Student: The target is quinol monooxygenase YgiN, from bacteria, with this sequence: MGRVVIACYAPRAGREEELHHLAREHVPRLRAEGLVTGREPIISVATDGTVVEVFEWVSEAAIAAAHESAAVRAMWDEFERVSTYVPIGSLTEAARLFSEFAPLPSVSATPPPGHE

The starting antibody Fv, with its heavy (H:) and light (L:) chains each numbered sequentially, is: VH: QVQLVQSGAEVKKPGSSVKVSCKASGGNFKKARISWVRQAPGQGLEWMGWIRLDDGIENYAQKFQGRVIITADESSNTAYMELNSLKSEDTAVYYCAKVKDEKTSGDYYSYFLALDIWGQGTMVTVSS VL: DIVLTQTPLSLPVSLGDQASISCRSSQSLLFGSGLLYLHWYLQKPGQSPKLLIYKASNRFSGVPDRFSGSGSGTDFTLKISRVEAEDLGVYFCSQSLFNVLVTFGAGTKLELK

Predicted structure:
Amino acid sequence: MGRVVIACYAPRAGREEELHHLAREHVPRLRAEGLVTGREPIISVATDGTVVEVFEWVSEAAIAAAHESAAVRAMWDEFERVSTYVPIGSLTEAARLFSEFAPLPSVSATPPPGHE
Amino acid sequence: QVQLVQSGAEVKKPGSSVKVSCKASGGNFKKARISWVRQAPGQGLEWMGWIRLDDGIENYAQKFQGRVIITADESSNTAYMELNSLKSEDTAVYYCAKVKDEKTSGDYYSYFLALDIWGQGTMVTVSS
Amino acid sequence: DIVLTQTPLSLPVSLGDQASISCRSSQSLLFGSGLLYLHWYLQKPGQSPKLLIYKASNRFSGVPDRFSGSGSGTDFTLKISRVEAEDLGVYFCSQSLFNVLVTFGAGTKLELK
Repeated sequence: MGRVVIACYAPRAGREEELHHLAREHVPRLRAEGLVTGREPIISVATDGTVVEVFEWVSEAAIAAAHESAAVRAMWDEFERVSTYVPIGSLTEAARLFSEFAPLPSVSATPPPGHE
Repeated sequence: QVQLVQSGAEVKKPGSSVKVSCKASGGNFKKARISWVRQAPGQGLEWMGWIRLDDGIENYAQKFQGRVIITADESSNTAYMELNSLKSEDTAVYYCAKVKDEKTSGDYYSYFLALDIWGQGTMVTVSS
Repeated sequence: DIVLTQTPLSLPVSLGDQASISCRSSQSLLFGSGLLYLHWYLQKPGQSPKLLIYKASNRFSGVPDRFSGSGSGTDFTLKISRVEAEDLGVYFCSQSLFNVLVTFGAGTKLELK
């Protein structure tokens, strides 16, 4: 049975753009390992710069398997270099009746103005 | 054998800072992660943060954010913990400890944060 | 924040007794089908803590088989089948969620009656 998670990454000072790049690559890299479903992640940004990602693992076993994958651990070491994990409850938005976040620009089939 | 050797005991006045060193030897520390844990007299253990020896990336416990600075010198395999604005409540034994390596497919990672090798501890006394 | 509650805080024993120490987490420490973020340490008087059990049930190198860890989710137990004098000291449980948060229980003092 699939598992939907919310992951929050607070960027280290000066590493915001590196974090945004990694966040866009996160689910595609997990999908290459067969660990997540075909559901597209929702990636957003809190007012304090924290990146909020909602995504879906294929199963509880896939979560365990990710921790055994050298490729996934190498990716998460890159996340650790540019960010820290924080709980969603620590965000100001999470205390409101409706938690509103700005979108992180998505990777789409139609290129945005400029390049990603 | 893998060892962590810490700097000696310190006596400090309130409002000052202390910097404790932790030298790792006897093993491969390429991807080693060092945690700092303190223990007030007669009390339990309190995690302060960790650092990666190879690139100096750190993470702090929220309680100590803004007061603790953890650094590393990769060339000497030494971690440092500096605690600022000392108060009498900071009187404790300060330990460094190595995070246990866990093997994955093809490599070793430190991600469960079990602390397998501990330094001898450094007593820091804060009194006027 | 994850709170670890150990019981009892003091456990008087006679040598040769069985001993059982409980650690309860305010949140589940089970991730996926087998990832358990709970560890046990022993601190003997005047010494640094030493790792005893990691990932709930794995004995660290050199730990006698009279020590066993069990549990899942929120409830964990450390058992000593026959207490020896070298086992006296303070036992701490610890959790380590995703390299981010490390907390310790308050400790259980195993001491002679």

Tutor: Every structure and outcome here is a computer prediction, and nothing is measured in the lab.

Student: What does H:R52K + L:L35Q do?

Tutor: It is predicted to impair binding severely. In the starting design, H:R52 forms a salt bridge with target E80 and a hydrogen bond to the backbone of D77, despite sitting near the positive R81. L:L35 only grazes target I63 and A64. The mutant has no reliable pose. Lysine keeps the charge but may miss arginine's broad hydrogen-bonding head, though either replacement could be responsible.

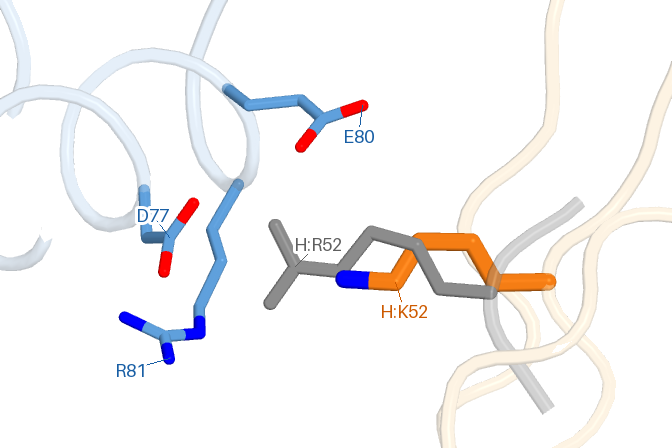
H:R52K near target D77, E80 and R81, with the old side chain gray, the new one orange and target residues blue. These views use one predicted model apiece and draw its polar contacts as dashes; only those that persist from model to model count as bonds in the text.

Student: How about H:I57Y + L:V100W?

Tutor: That pair is computed to be very unfavorable. H:I57, in CDR-H2, rests against target R81, and L:V100, in CDR-L3, against target Y85. Both become large aromatics, which might crowd these sites, but the mutant's placement is too uncertain to show it.

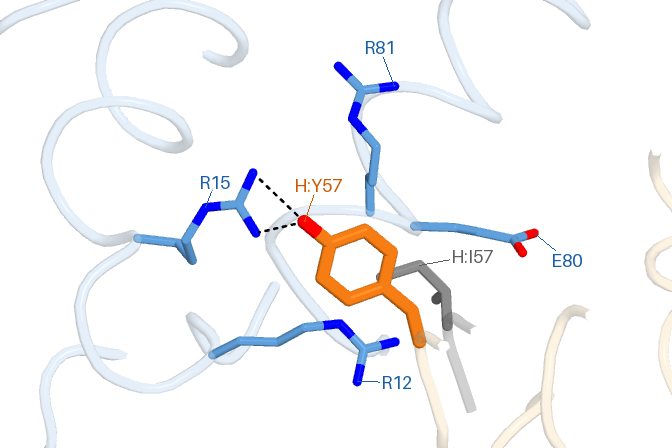
H:I57Y with target R12, R15, E80 and R81.

Student: And H:W50K + L:F98V?

Tutor: This one is expected to hurt. H:W50 lies against target E80, and the lysine forms a salt bridge there instead, while H:R33 gains one with target D77. However, L:F98 loses its packing on target H67, as valine makes no lasting contact. The added charge pairing apparently fails to make up for the missing rings.

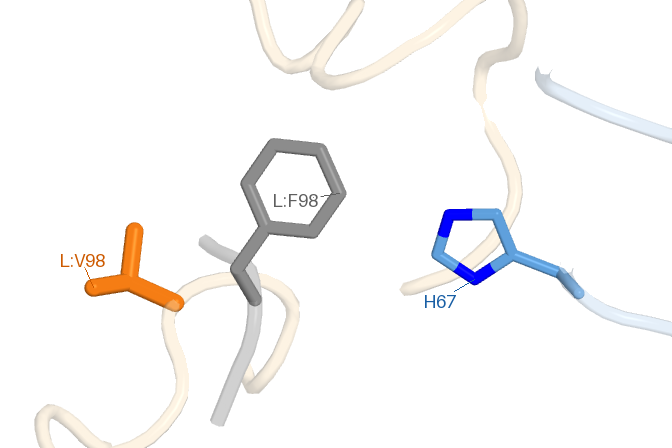
L:F98V beside target H67.

Student: What happens with H:I57V + L:L35N?

Tutor: Binding is predicted to suffer greatly. Valine shortens the side chain that meets target R81, and asparagine puts a polar group where leucine brushes target I63 and A64. No dependable pose emerges, so the contacts cannot explain why such modest changes cost so much.

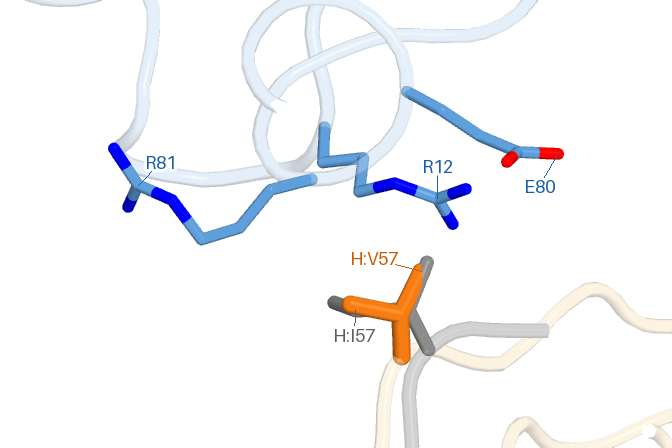
H:I57V with target R12, E80 and R81.

Student: Where does H:E58W + H:Y109Q land?

Tutor: It is computed to be unfavorable. H:58 keeps its hydrogen bond to target R12, which uses the binder's backbone and so needs no particular side chain. In CDR-H3, H:Y109 packs against target R73 and hydrogen-bonds to the backbone of A70, whereas glutamine only skims R73 and D77. The pose moves, H:R52 gains a salt bridge with target D77, and L:Y37 loses its hydrogen bond to target H67. Losing the tyrosine is a plausible cause, though it is not isolated.

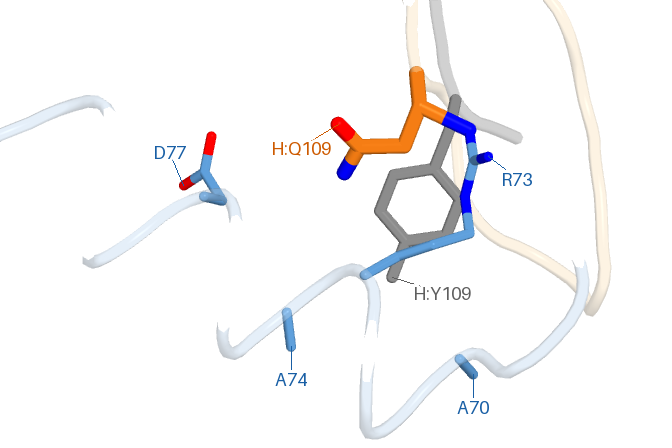
H:Y109Q with target A70, R73, A74 and D77.

Student: What about H:R33K + H:K103D?

Tutor: The pair is expected to hurt binding. Lysine preserves H:R33's salt bridge with target E80, while aspartate gives up H:K103's faint touch on target E68, perhaps through repulsion. The binder shifts and H:K31 pairs with target D77, but H:Y111 leaves target R73, and L:Y37 and L:F98 lose their contacts with target H67. Keeping a salt bridge does not guarantee keeping the surrounding interface.

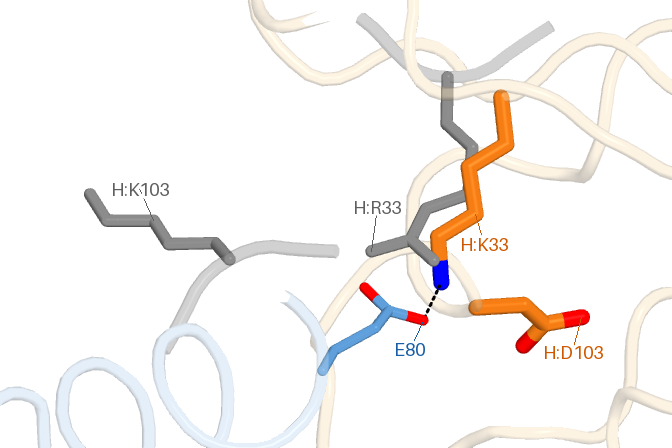
H:R33K + H:K103D, with target E80.

Student: What comes of H:Y108S + L:S33F?

Tutor: It is predicted to improve binding greatly, and it becomes the working design. Neither original residue holds a steady contact. In the shifted pose, H:S108 sits against target R73, and L:F33, in CDR-L1, nestles among target H26, F55, W57, W76 and Y85. That aromatic cluster should suit phenylalanine, and the small serine may let CDR-H3 approach more closely, though their contributions cannot be separated. H:I57 also reaches target R12, L:F98 reaches target W76, and H:Y111 hydrogen-bonds to the backbone of target D77. L:Y37 loses its bond to target H67.

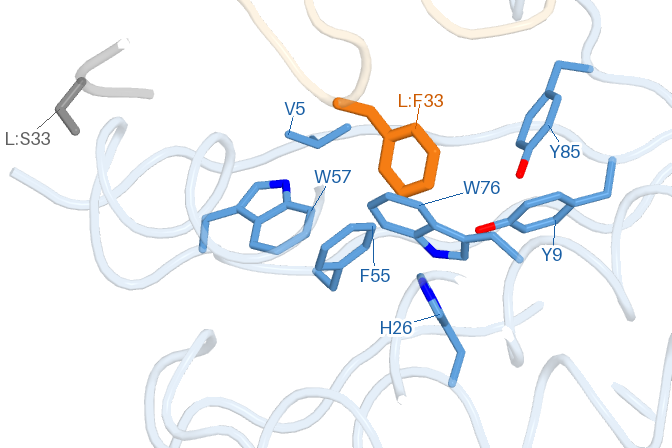
L:S33F with target H26, F55, W57, W76 and Y85.

Student: From there, what does H:R33F + L:N99K do?

Tutor: Against the new working design, it is computed to be strongly unfavorable. H:R33's salt bridge with target E80 gives way to a glancing phenylalanine contact. L:N99 hydrogen-bonds to E80, and the lysine replacing it pairs with target D77 and E80, while H:Y111 loses its bond to the D77 backbone. A positive charge supplied from another loop seems a poor substitute for the original arrangement.

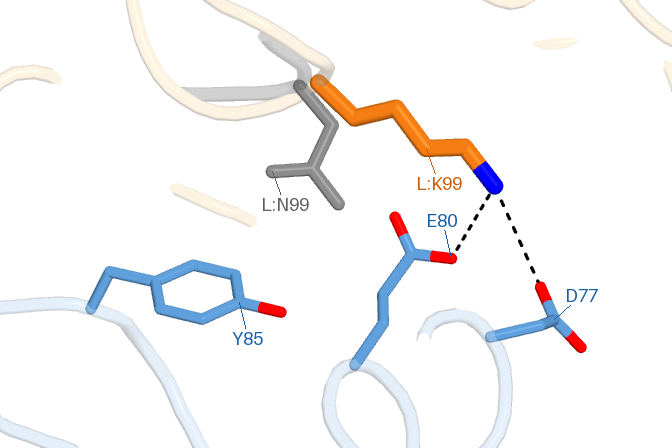
L:N99K with target D77, E80 and Y85.

Student: And H:I57D + L:L35E?

Tutor: It is expected to hurt badly. In the working design, H:I57 lies against target R12, E80 and R81, and L:L35 against target A64 and H67. Aspartate might seem a match for the arginines, but it would also neighbor E80, and burying either new acid could be costly. That remains a guess, since the mutant finds no trustworthy pose.

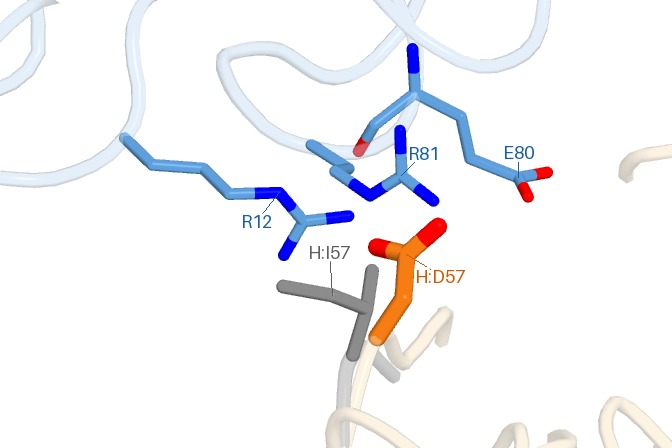
H:I57D with target R12, E80 and R81.

Student: How does H:R33Y + L:F98M fare?

Tutor: The prediction is that it sharply impairs binding. Tyrosine cannot reproduce H:R33's salt bridge with target E80, and flexible methionine replaces the flat ring that L:F98 sets against target H67, W76 and Y85. Either loss could matter, and the mutant's pose is unresolved.

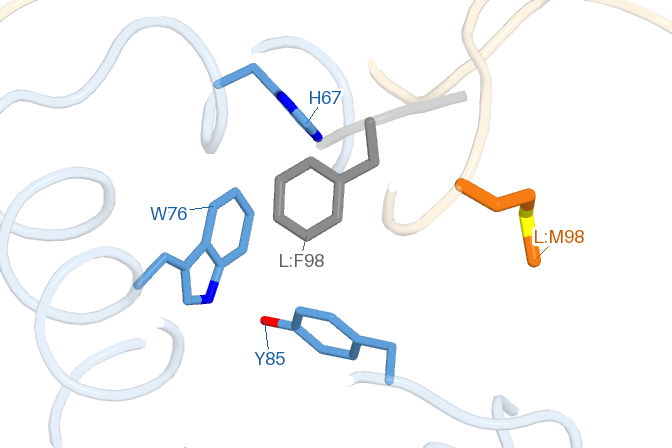
L:F98M with target H67, W76 and Y85.

Student: What if the replacements are H:R52S + H:I57R?

Tutor: That is computed to be highly unfavorable. Serine abandons H:R52's salt bridge with target E80. The new H:R57 pairs with target D77 and E80 and still leans on R81, though their like charges are close, and it no longer packs against R12. H:R33 gains a bridge to target D77 and H:T104 meets target R73, but H:Y111's bond to the D77 backbone disappears. Where the arginine sits appears to matter more than simply having one nearby.

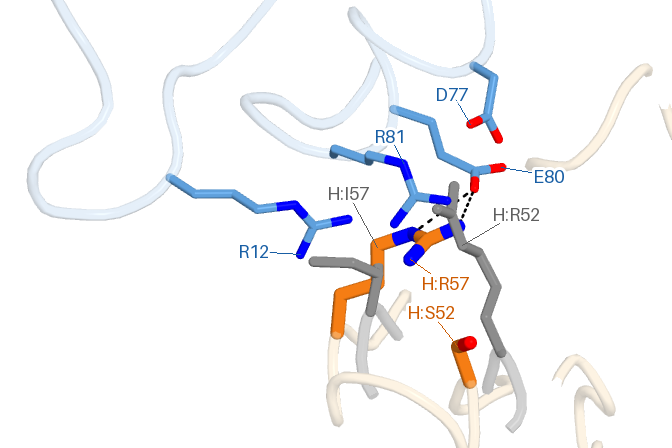
H:R52S + H:I57R with target R12, D77, E80 and R81.

Student: What about H:I57N + H:E102P?

Tutor: Expect it to hurt considerably. Asparagine stays against target R12 and hydrogen-bonds to the backbone of R81, but lacks isoleucine's packing on E80 and R81. Proline removes H:E102's salt bridge with target R73 and may constrain CDR-H3. H:Y111 again loses its bond to target D77. A new backbone hydrogen bond from L:F33 to target H67 and packing of L:N99 against target E80 do not appear to compensate.

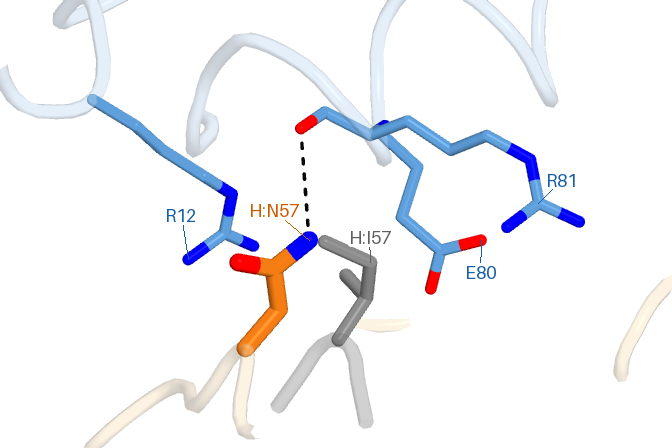
H:I57N with target R12, E80 and R81.

Student: And H:R33Y + H:S108G?

Tutor: This mutant is predicted to impair binding heavily. It removes the charge that pairs with target E80 and the serine side chain resting on target R73, and no credible pose results. Every mutant that replaces H:R33 is computed to do worse, which suggests the arginine matters, although each carries another replacement too.

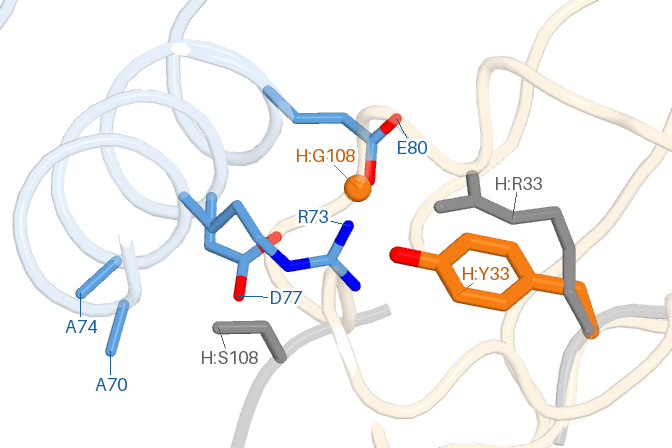
H:R33Y + H:S108G with target A70, R73, A74, D77 and E80.

Student: What does H:A32I + L:L35Y do?

Tutor: It is expected to help, and it becomes the working design. H:32, in CDR-H1, has no stable target contact before or after, and tyrosine gives up L:L35's packing on target A64 and H67. Elsewhere, H:R52 regains its hydrogen bond to the backbone of target D77, and H:Y109 packs against D77 and bonds to it through its own backbone. H:I57 lets go of target R12 and E80, and L:F33 leaves target Y85. The replacements may act indirectly by shaping the loops, but the contacts do not settle it.

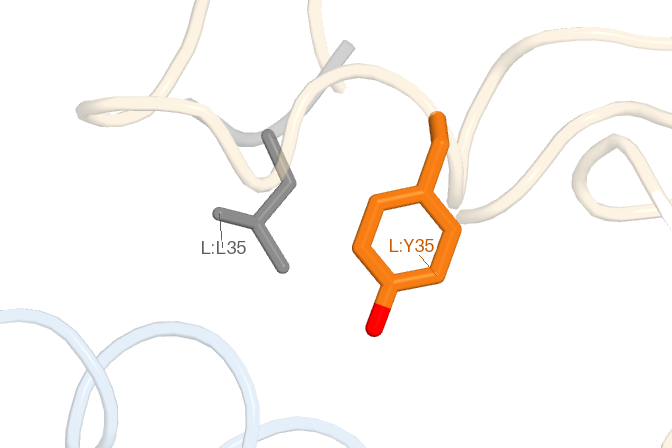
L:L35Y, with no target residue near enough to be drawn.

Student: Which design is best overall?

Tutor: The one carrying H:A32I + H:Y108S + L:S33F + L:L35Y. It has a confidently modelled interface and is predicted to bind far better than the start: VH: QVQLVQSGAEVKKPGSSVKVSCKASGGNFKKIRISWVRQAPGQGLEWMGWIRLDDGIENYAQKFQGRVIITADESSNTAYMELNSLKSEDTAVYYCAKVKDEKTSGDSYSYFLALDIWGQGTMVTVSS VL: DIVLTQTPLSLPVSLGDQASISCRSSQSLLFGFGYLYLHWYLQKPGQSPKLLIYKASNRFSGVPDRFSGSGSGTDFTLKISRVEAEDLGVYFCSQSLFNVLVTFGAGTKLELK

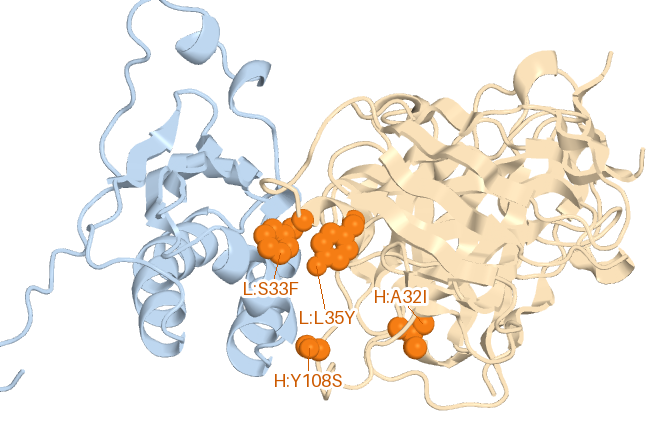
The whole final complex, with the target pale blue, the binder pale orange and side chains that differ from the start as orange spheres.

Student: So what does this target want from a binder?

Tutor: The predictions favor arginines at H:33 and H:52 pairing with target E80, supported by aromatic packing from H:W50 and H:Y111 and a hydrogen bond from L:N99. Target D77 takes hydrogen bonds from H:R52, H:Y109 and H:Y111. Small polar residues, H:T104 and H:S108, suit target R73, while the nonpolar H:I57 rests on target R81 and the acidic H:E58 pairs with target R12.

They also favor rings around target H67, supplied by H:F112, L:Y37 and L:F98. L:F98 extends to target W76 and Y85, with L:V100 against Y85 as well. Hydrophobic CDR-L1 residues, L:L30, L:F31, L:F33 and L:L36, cover the target helix from E60 to A64. L:F33 ends up here rather than in the aromatic cluster, so its exact site is less certain.

Because the replacements come in pairs, individual blame is tentative. Still, the predictions argue against replacing H:R33, H:R52, H:I57 or L:F98, against putting an amide or acid at L:35, and against trading established packing for extra salt bridges.